Engineering an antibody against a plant U-box domain

The starting design was an antibody Fv, made of a heavy chain (HC) and a light chain (LC), set against the U-box domain of U-box domain-containing protein 1 from Medicago truncatula. All structures and binding outcomes here were computed, not measured.

Target sequence: NIPDEFRCPISLDLMRDPVIVSSGHTYDRISIAEWINSGHHTCPKSGQRLIHTALIPNYALKSLVHQWCYENNVK

Starting design: VH: QVQLVQSGAEVKKPGASVKVSCKASGYTFTLFQYEWVRQAPRQGLEWMGEIDHKDDTTRLNQKFKDRVTMTRDTSTSTVYMELSSLRSEDTAVYYCARAISLVGADYWGQGTLVTVSS VL: DIVMTQTPLSLSVTPGQPASISCRSSQSLLDSKGDSKLYWYLHKPGQPPQLLIYEVSIRYSGVPDRFSGSGSGTDFTLKISRVEAEDVGVYYCMQGTRSPGTFGGGTKVEIK

Predicted starting complex, target first:
């Protein structure tokens, strides 16, 4: 029911706080932060080593997710 | 720091049930799926099922569907696997693992030997 | 259920030499997104299984680069470019594309 493009590749849940990592892939912040905190410095989707651990908000996707939630009565 | 600690070895008679616990620590429990895998003596690994990270939804290997129950307790960060109507062929080491569908089972418990004998 | 067939059943390898393990699935592991949930695990004596490779070819964090995975569809391979003493154990492929997840029968790797 949830569009695949709104699902975090790690959690498979709706991305409430989508963030972009240095590989260019987007994840939900809490999921990718946990991955990094587990000692992993790689992009889970591609396996590429992350050149930095900064998590850059994906505001466009966040807006689309919020709109989808509103249209589908999802909190 | 990530750790999964399973309950101790059990000896059971045929027809009994066993409930194995798996306590997670060092990470956010609810962000991961949990899988159970067993290995009988001189055999390979066998996937038993998994419990979803957000709720109690399970996907079970049909081989065990009528006999296996998987649950979790988020307040104690613990997952459980209960296997009923035990048979001698259920003698095995039972492993819990945390999992992410994309990545697989990256951290495993130490295993719990369950011996079923008359 | 998808049957995963591994060959060979065992390997005895001189240290420093390559090893190759084959895994064949009874059905294609390609999902609708073009991904294949094909994993490789190593089960060393006295330890729980450990993840080596996911998504056919991606090395898990901390896995030495002498391990590589390849393949597509129904035919997959794990290669170890130079086998070391610490690589001894039983290697399993495992698919997660279709429920129930299924493991291959395992390949035991020993040092000659």
């Amino acid at each position: 029911n949830i569009p695949d493009e709104f699902r975090c590749p790690i959690s498979l849940d709706l991305m409430r706080d989508p963030v972009i990592v240095s590989s260019g892939h987007t994840y939900d912040r809490i999921s990718i932060a946990e991955w990094i905190n587990s000692g992993h410095h790689t992009c889970p989707k591609s396996g590429q080593r992350l050149i930095h651990t900064a998590l850059i908000p994906n505001y466009a996707l966040k807006s689309l997710v919020h709109q989808w939630c509103y249209e589908n009565n999802v909190k | 720091q990530v750790q999964l600690v399973q309950s101790g070895a059990e000896v059971k008679k045929p027809g009994a049930s066993v409930k194995v616990s798996c306590k997670a620590s060092g990470y956010t429990f609810t962000l991961f799926q949990y899988e159970w895998v067993r290995q009988a003596p001189r055999q390979g690994l066998e996937w038993m099922g998994e419990i979803d990270h957000k709720d109690d939804t399970t996907r079970l290997n049909q081989k065990f569907k009528d006999r296996v129950t998987m649950t979790r307790d988020t307040s104690t960060s613990t997952v459980y696997m209960e296997l009923s109507s035990l048979r001698s062929e259920d003698t095995a080491v039972y492993y819990c693992a945390r999992a992410i569908s994309l990545v697989g089972a990256d951290y495993w418990g130490q295993g719990t030997l369950v011996t079923v004998s008359s | 259920d998808i049957v995963m067939t591994q060959t060979p059943l065992s390997l005895s390898v001189t240290p420093g030499q390559p090893a190759s393990i084959s895994c064949r699935s009874s059905q294609s592991l390609l999902d609708s997104k073009g991904d294949s949930k094909l994993y490789w695990y190593l089960h060393k004596p006295g330890q729980p299984p450990q993840l080596l490779i996911y998504e056919v070819s991606i090395r898990y964090s901390g896995v030495p680069d002498r391990f590589s995975g390849s393949g597509s569809g129904t035919d997959f391979t794990l290669k170890i470019s130079r086998v070391e003493a610490e690589d001894v154990g039983v290697y399993y492929c495992m698919q997660g594309t279709r429920s129930p997840g299924t493991f291959g029968g395992g390949t035991k790797v020993e040092i000659k």

Residues are numbered sequentially along each chain, and those without an HC or LC prefix belong to the target. In the CDR-H3 loop, HC Ile100, HC Leu102 and HC Val103 covered a hydrophobic patch formed by Pro9, Ile10, Trp35 and Pro44. Other HC residues reached Asp13 and the helical residues Ile30, Glu34 and Ser38. LC Tyr60 lay against Trp35 and His40, LC Tyr54 met Pro44, and LC Asp35 formed a salt bridge with Lys45.

Design 1 combined HC T28W, HC H53D and HC K54W. The threonine had hydrogen-bonded to Glu34, while the histidine and lysine both touched Asp13. Predicted binding was greatly reduced, and the starting design remained the working design. The antibody could not be placed reliably. Repulsion from Asp13 or crowding by the tryptophans may have contributed.

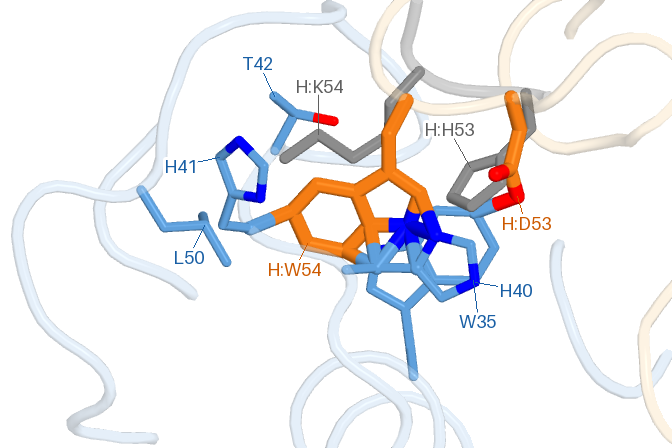
HC K54W and HC H53D, with the old binder overlaid on the new pose, showing old side chains in gray, new ones in orange, and target Trp35, His40, His41, Thr42 and Leu50 in blue. These views use one predicted model apiece and draw its polar contacts as dashes; a bond that most other predictions lack is treated as absent in the text.

Design 2 paired HC Q33Y, at a position without stable target contact, with HC I100N, replacing an isoleucine that rested on Ile10 and Trp35. It ranked about level and was not kept. The asparagine touched only Ile10, and the tyrosine stayed unengaged. HC Leu102 reached Ile10, perhaps offsetting contacts lost at Asp13 and Ser46.

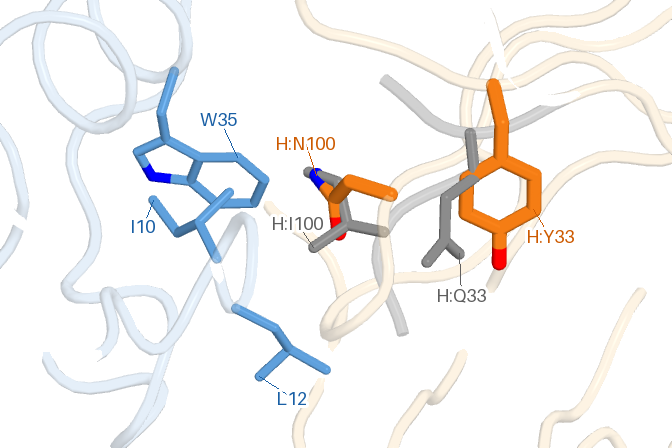
HC I100N and HC Q33Y with target Ile10, Leu12 and Trp35.

Design 3 introduced HC S101K in CDR-H3, where the serine only grazed Leu12. It was predicted to bind more tightly and became the working design. The lysine lay against Leu12, suggesting that its long hydrocarbon stem covered a nonpolar surface that serine could hardly reach.

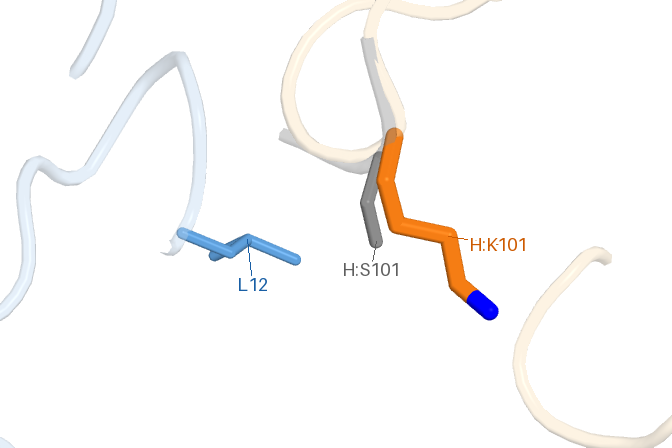
HC S101K with target Leu12.

Design 4 carried HC L102E and LC S61L. The leucine had covered Pro9 and Pro44, and the CDR-L2 serine had hydrogen-bonded to His40. It scored far below the working design and was discarded. No dependable pose emerged. Burying a charge against prolines and removing a hydrogen-bonding hydroxyl could each have been costly.

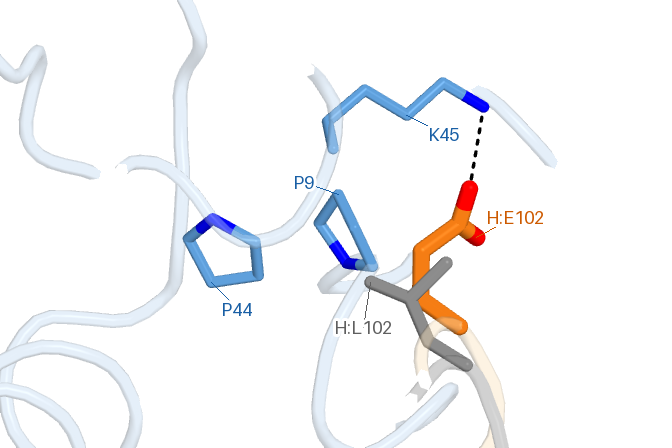
HC L102E with target Pro9, Pro44 and Lys45.

Design 5 exchanged the lysine on Leu12 through HC K101R. Predicted binding was essentially unchanged, so lysine stayed. Arginine also rested on Leu12, and LC Lys33 gained contact with Asp4. Either long, basic side chain apparently served.

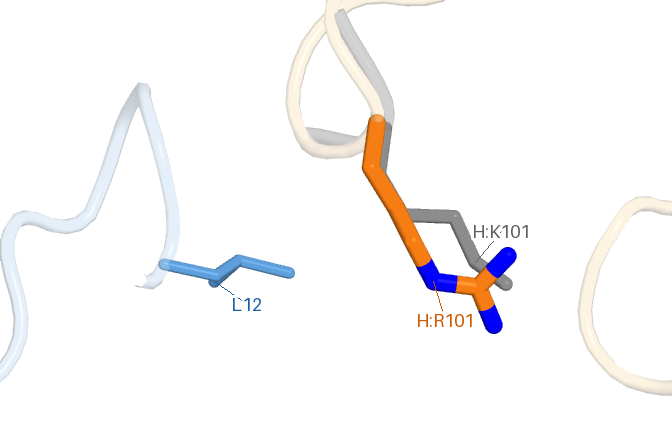
HC K101R with target Leu12.

Design 6 combined HC H53K, HC R98L and HC I100L. The histidine had hydrogen-bonded to Asp13 and the arginine to Ser38, while the isoleucine touched Ile10 and Trp35. It scored about the same and was set aside. The lysine formed a salt bridge with Asp13 and a hydrogen bond to the Ser11 backbone, HC Leu100 preserved the packing, and HC Tyr27 reached Glu34 and Asn37. Losses, including hydrogen bonds to Ser38 and Glu34, may have cancelled these gains.

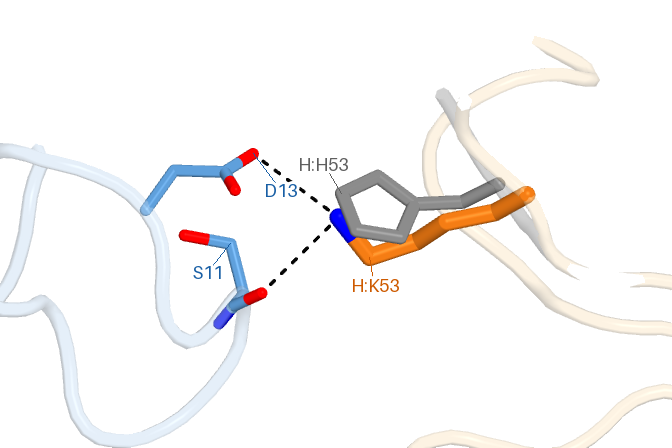
HC H53K with target Ser11 and Asp13.

Design 7 revisited HC I100N, beside Ile10 and Trp35, together with LC R98H, at a CDR-L3 position lacking stable contact. It ranked higher, and both mutations were carried forward. The asparagine kept only Ile10, and the histidine found no partner. However, HC Lys101 gained a main-chain hydrogen bond with Ile10 and contact with Ser11, while HC Leu102 settled against Ile10. The loop seemingly sat better, although neither mutation can be credited alone.

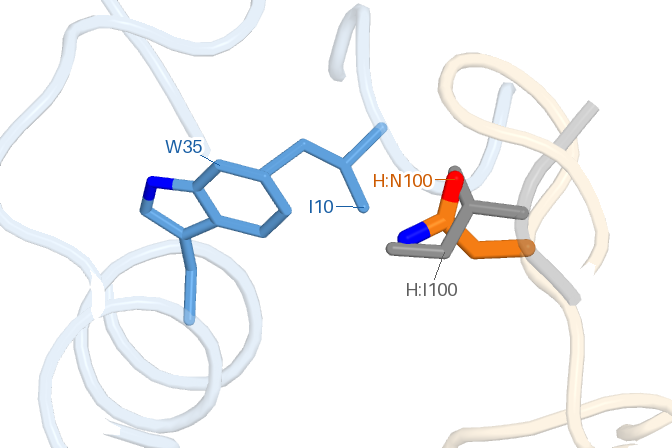
HC I100N with target Ile10 and Trp35.

Design 8 reversed a CDR-L1 charge with LC K33D, where the lysine touched Asp4. Predicted binding hardly moved, and lysine was retained. The aspartate sat near the likewise negative Asp4, so this contact probably mattered little.

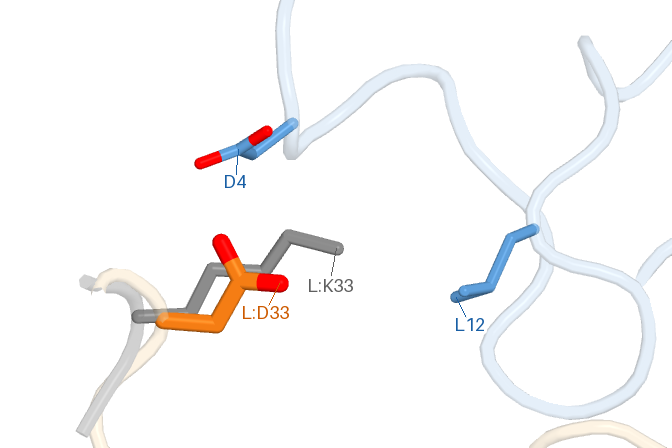
LC K33D with target Asp4 and Leu12.

Design 9 carried HC K54H, HC Y107L and LC Y54L. The lysine had formed a salt bridge with Asp13, HC Tyr107 had brushed Ser38 and His40, and framework residue LC Tyr54 had pressed against Pro44 and hydrogen-bonded to its backbone. The design was predicted to bind much more weakly and was dropped. The histidine hydrogen-bonded to Asp13, but HC Leu107 had no lasting contact and LC Leu54 scarcely reached Pro44. These losses apparently outweighed a new salt bridge from LC Glu55 to Lys45.

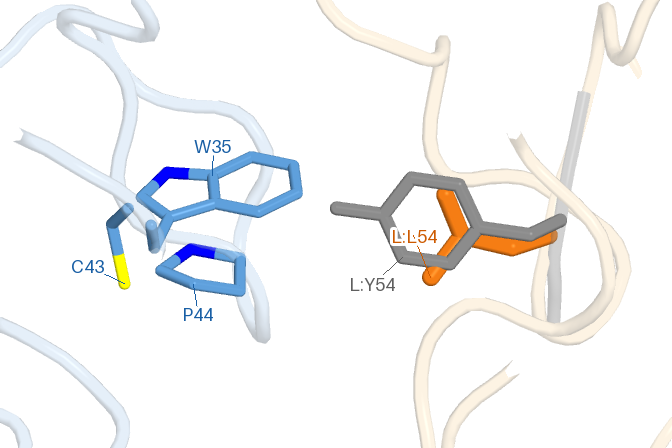
LC Y54L with target Trp35, Cys43 and Pro44.

Design 10 combined HC K54N, HC R98Q and LC S61T. The old residues had supplied, respectively, a salt bridge to Asp13 and hydrogen bonds to Ser38 and His40. It scored slightly above the working design and replaced it. The asparagine hydrogen-bonded to Asp13, the glutamine let go of Ser38, and the threonine preserved the His40 contacts. A new hydrogen bond from HC Tyr107 to His40 may explain the small gain.

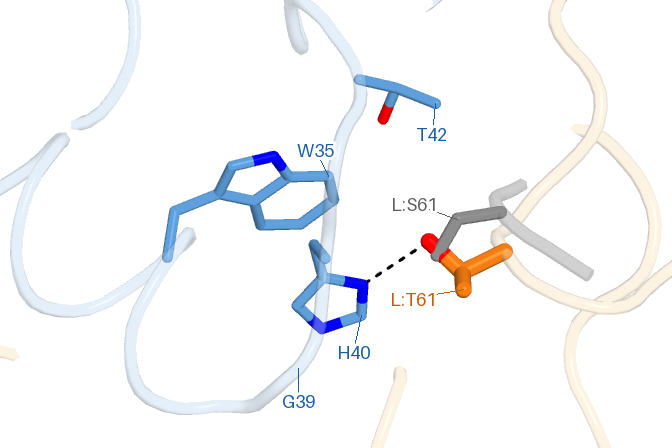
LC S61T with target Trp35, Gly39, His40 and Thr42.

Design 11 introduced HC V103L, LC K33N and LC Y54L at positions touching Trp35, Asp4 and Pro44, respectively. It ranked far lower and was not kept. Its pose was too uncertain to interpret. Sharing LC Y54L with design 9 cast suspicion on the loss of that tyrosine, though a larger residue against Trp35 might also have hurt.

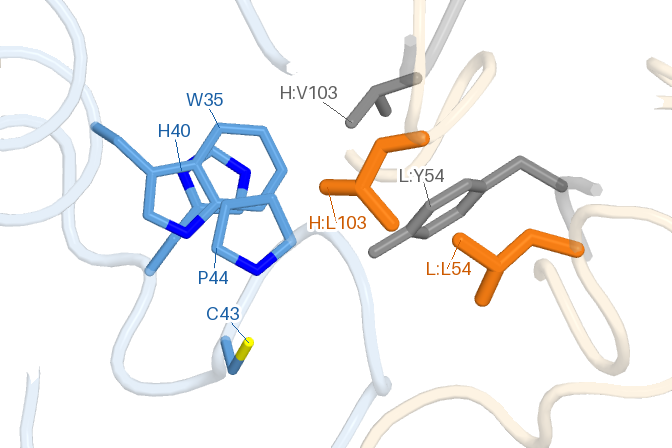
HC V103L and LC Y54L with target Trp35, His40, Cys43 and Pro44.

Design 12 made HC H53R in CDR-H2, where the histidine hydrogen-bonded to Asp13. Predicted binding was about unchanged, and histidine stayed. Arginine formed a salt bridge with Asp13 and a hydrogen bond to Ser11, while LC Glu55 paired with Lys45. Such charge pairs may only have repaid the cost of shedding water.

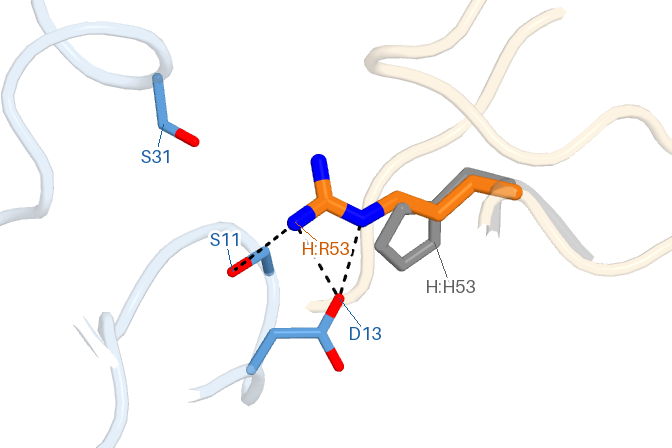
HC H53R with target Ser11, Asp13 and Ser31.

Design 13 placed HC T28K in CDR-H1, where the threonine now only skimmed Glu34. It ranked alongside the working design and was not adopted. The lysine leaned on Ile30, and HC Tyr27 and HC His53 gained packing, apparently to little effect.

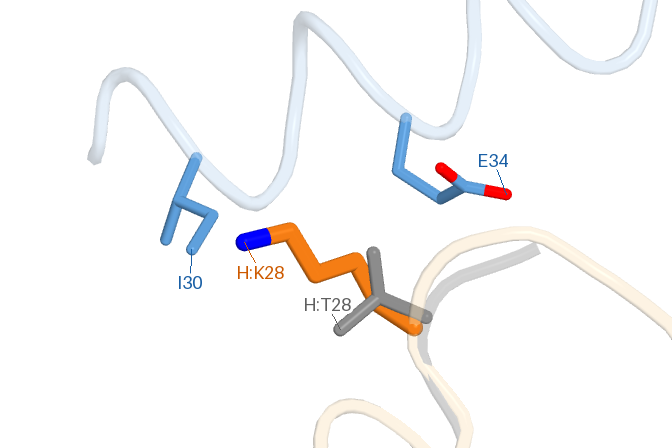
HC T28K with target Ile30 and Glu34.

Design 14 replaced the same threonine near Glu34 through HC T28R. It scored about the same, leaving threonine in place. Arginine lay against Glu34 and formed a salt bridge, which was perhaps too exposed to solvent to add much.

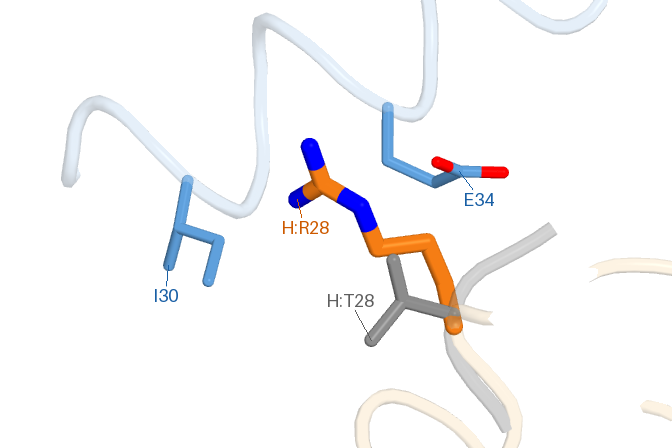
HC T28R with target Ile30 and Glu34.

Design 15 paired HC K101G with LC T61S. The lysine had covered Ser11 and Leu12 and bonded to the Ile10 backbone, while the threonine engaged His40. Predicted binding was sharply reduced, and neither mutation was kept. Serine preserved the His40 contacts. Glycine kept its backbone bond but lost the packing, and HC Leu102 lost its own main-chain bond to Ile10. A more flexible loop that left Leu12 uncovered was therefore the likelier cause.

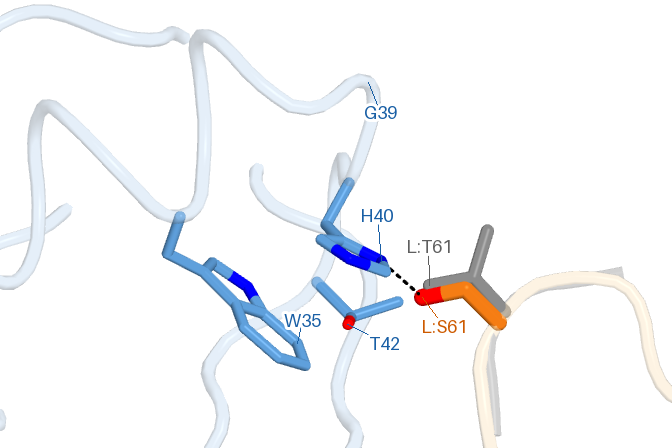
LC T61S with target Trp35, Gly39, His40 and Thr42.

Design 16 combined HC Y107S, LC D35W and LC I58Y. The tyrosine had hydrogen-bonded to His40, the aspartate had paired with Lys45, and the isoleucine had touched Ser46. It scored far below the working design and was discarded. The tryptophan met Pro9, Leu12 and Lys45, and the new tyrosine spanned Lys45 to Gly47. This packing, even with new HC Tyr27 contacts, apparently could not replace the salt bridge, the His40 bond and the lost main-chain bond between HC Leu102 and Ile10.

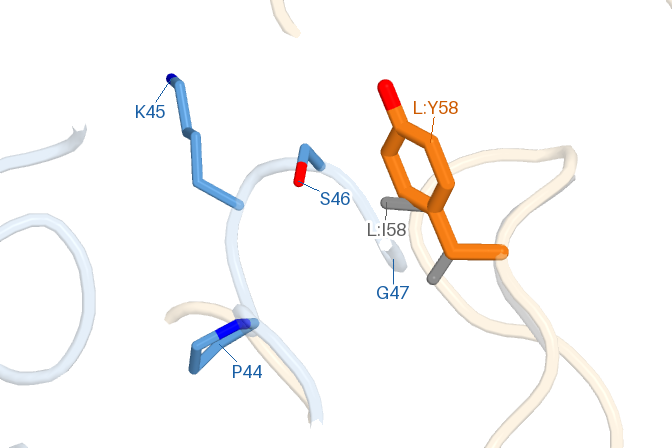
LC I58Y with target Pro44, Lys45, Ser46 and Gly47.

Design 10 was the best overall. Its interface was modelled with confidence, and it was predicted to bind far more tightly than the starting design. It carried HC K54N, HC R98Q, HC I100N, HC S101K, LC S61T and LC R98H.

Final design: VH: QVQLVQSGAEVKKPGASVKVSCKASGYTFTLFQYEWVRQAPRQGLEWMGEIDHNDDTTRLNQKFKDRVTMTRDTSTSTVYMELSSLRSEDTAVYYCAQANKLVGADYWGQGTLVTVSS VL: DIVMTQTPLSLSVTPGQPASISCRSSQSLLDSKGDSKLYWYLHKPGQPPQLLIYEVSIRYTGVPDRFSGSGSGTDFTLKISRVEAEDVGVYYCMQGTHSPGTFGGGTKVEIK

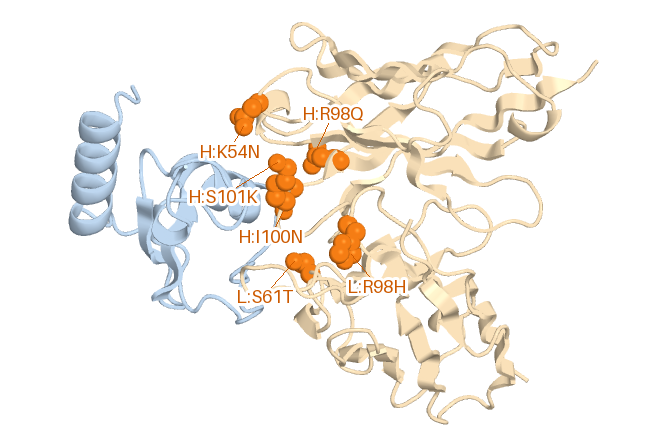
The final complex, with the target in pale blue, the binder in pale orange and side chains that differ from the start as orange spheres.

For this target, the predictions favor a CDR-H3 whose backbone hydrogen-bonds to Ile10. A long side chain at HC 101, lysine or arginine, should cover Leu12, the only gain traced to a single mutation. The other preferences rest on modelled contacts and combined mutations: asparagine at HC 100, leucine at HC 102 against Pro9 and Pro44, and valine at HC 103 against Trp35.

Around that core, they favor tyrosines at LC 54, LC 60 and HC 107, a small hydroxyl side chain at LC 61 for His40, aspartate at LC 35 for Lys45, and hydrogen-bond donors at HC 53 and HC 54 for Asp13. Extra salt bridges to Asp13 or Glu34 brought no predicted benefit. Changes to avoid, each seen only alongside others, include glycine at HC 101, acids at HC 53 or HC 102, leucine at LC 54, and bulky hydrophobic residues in place of polar contacts.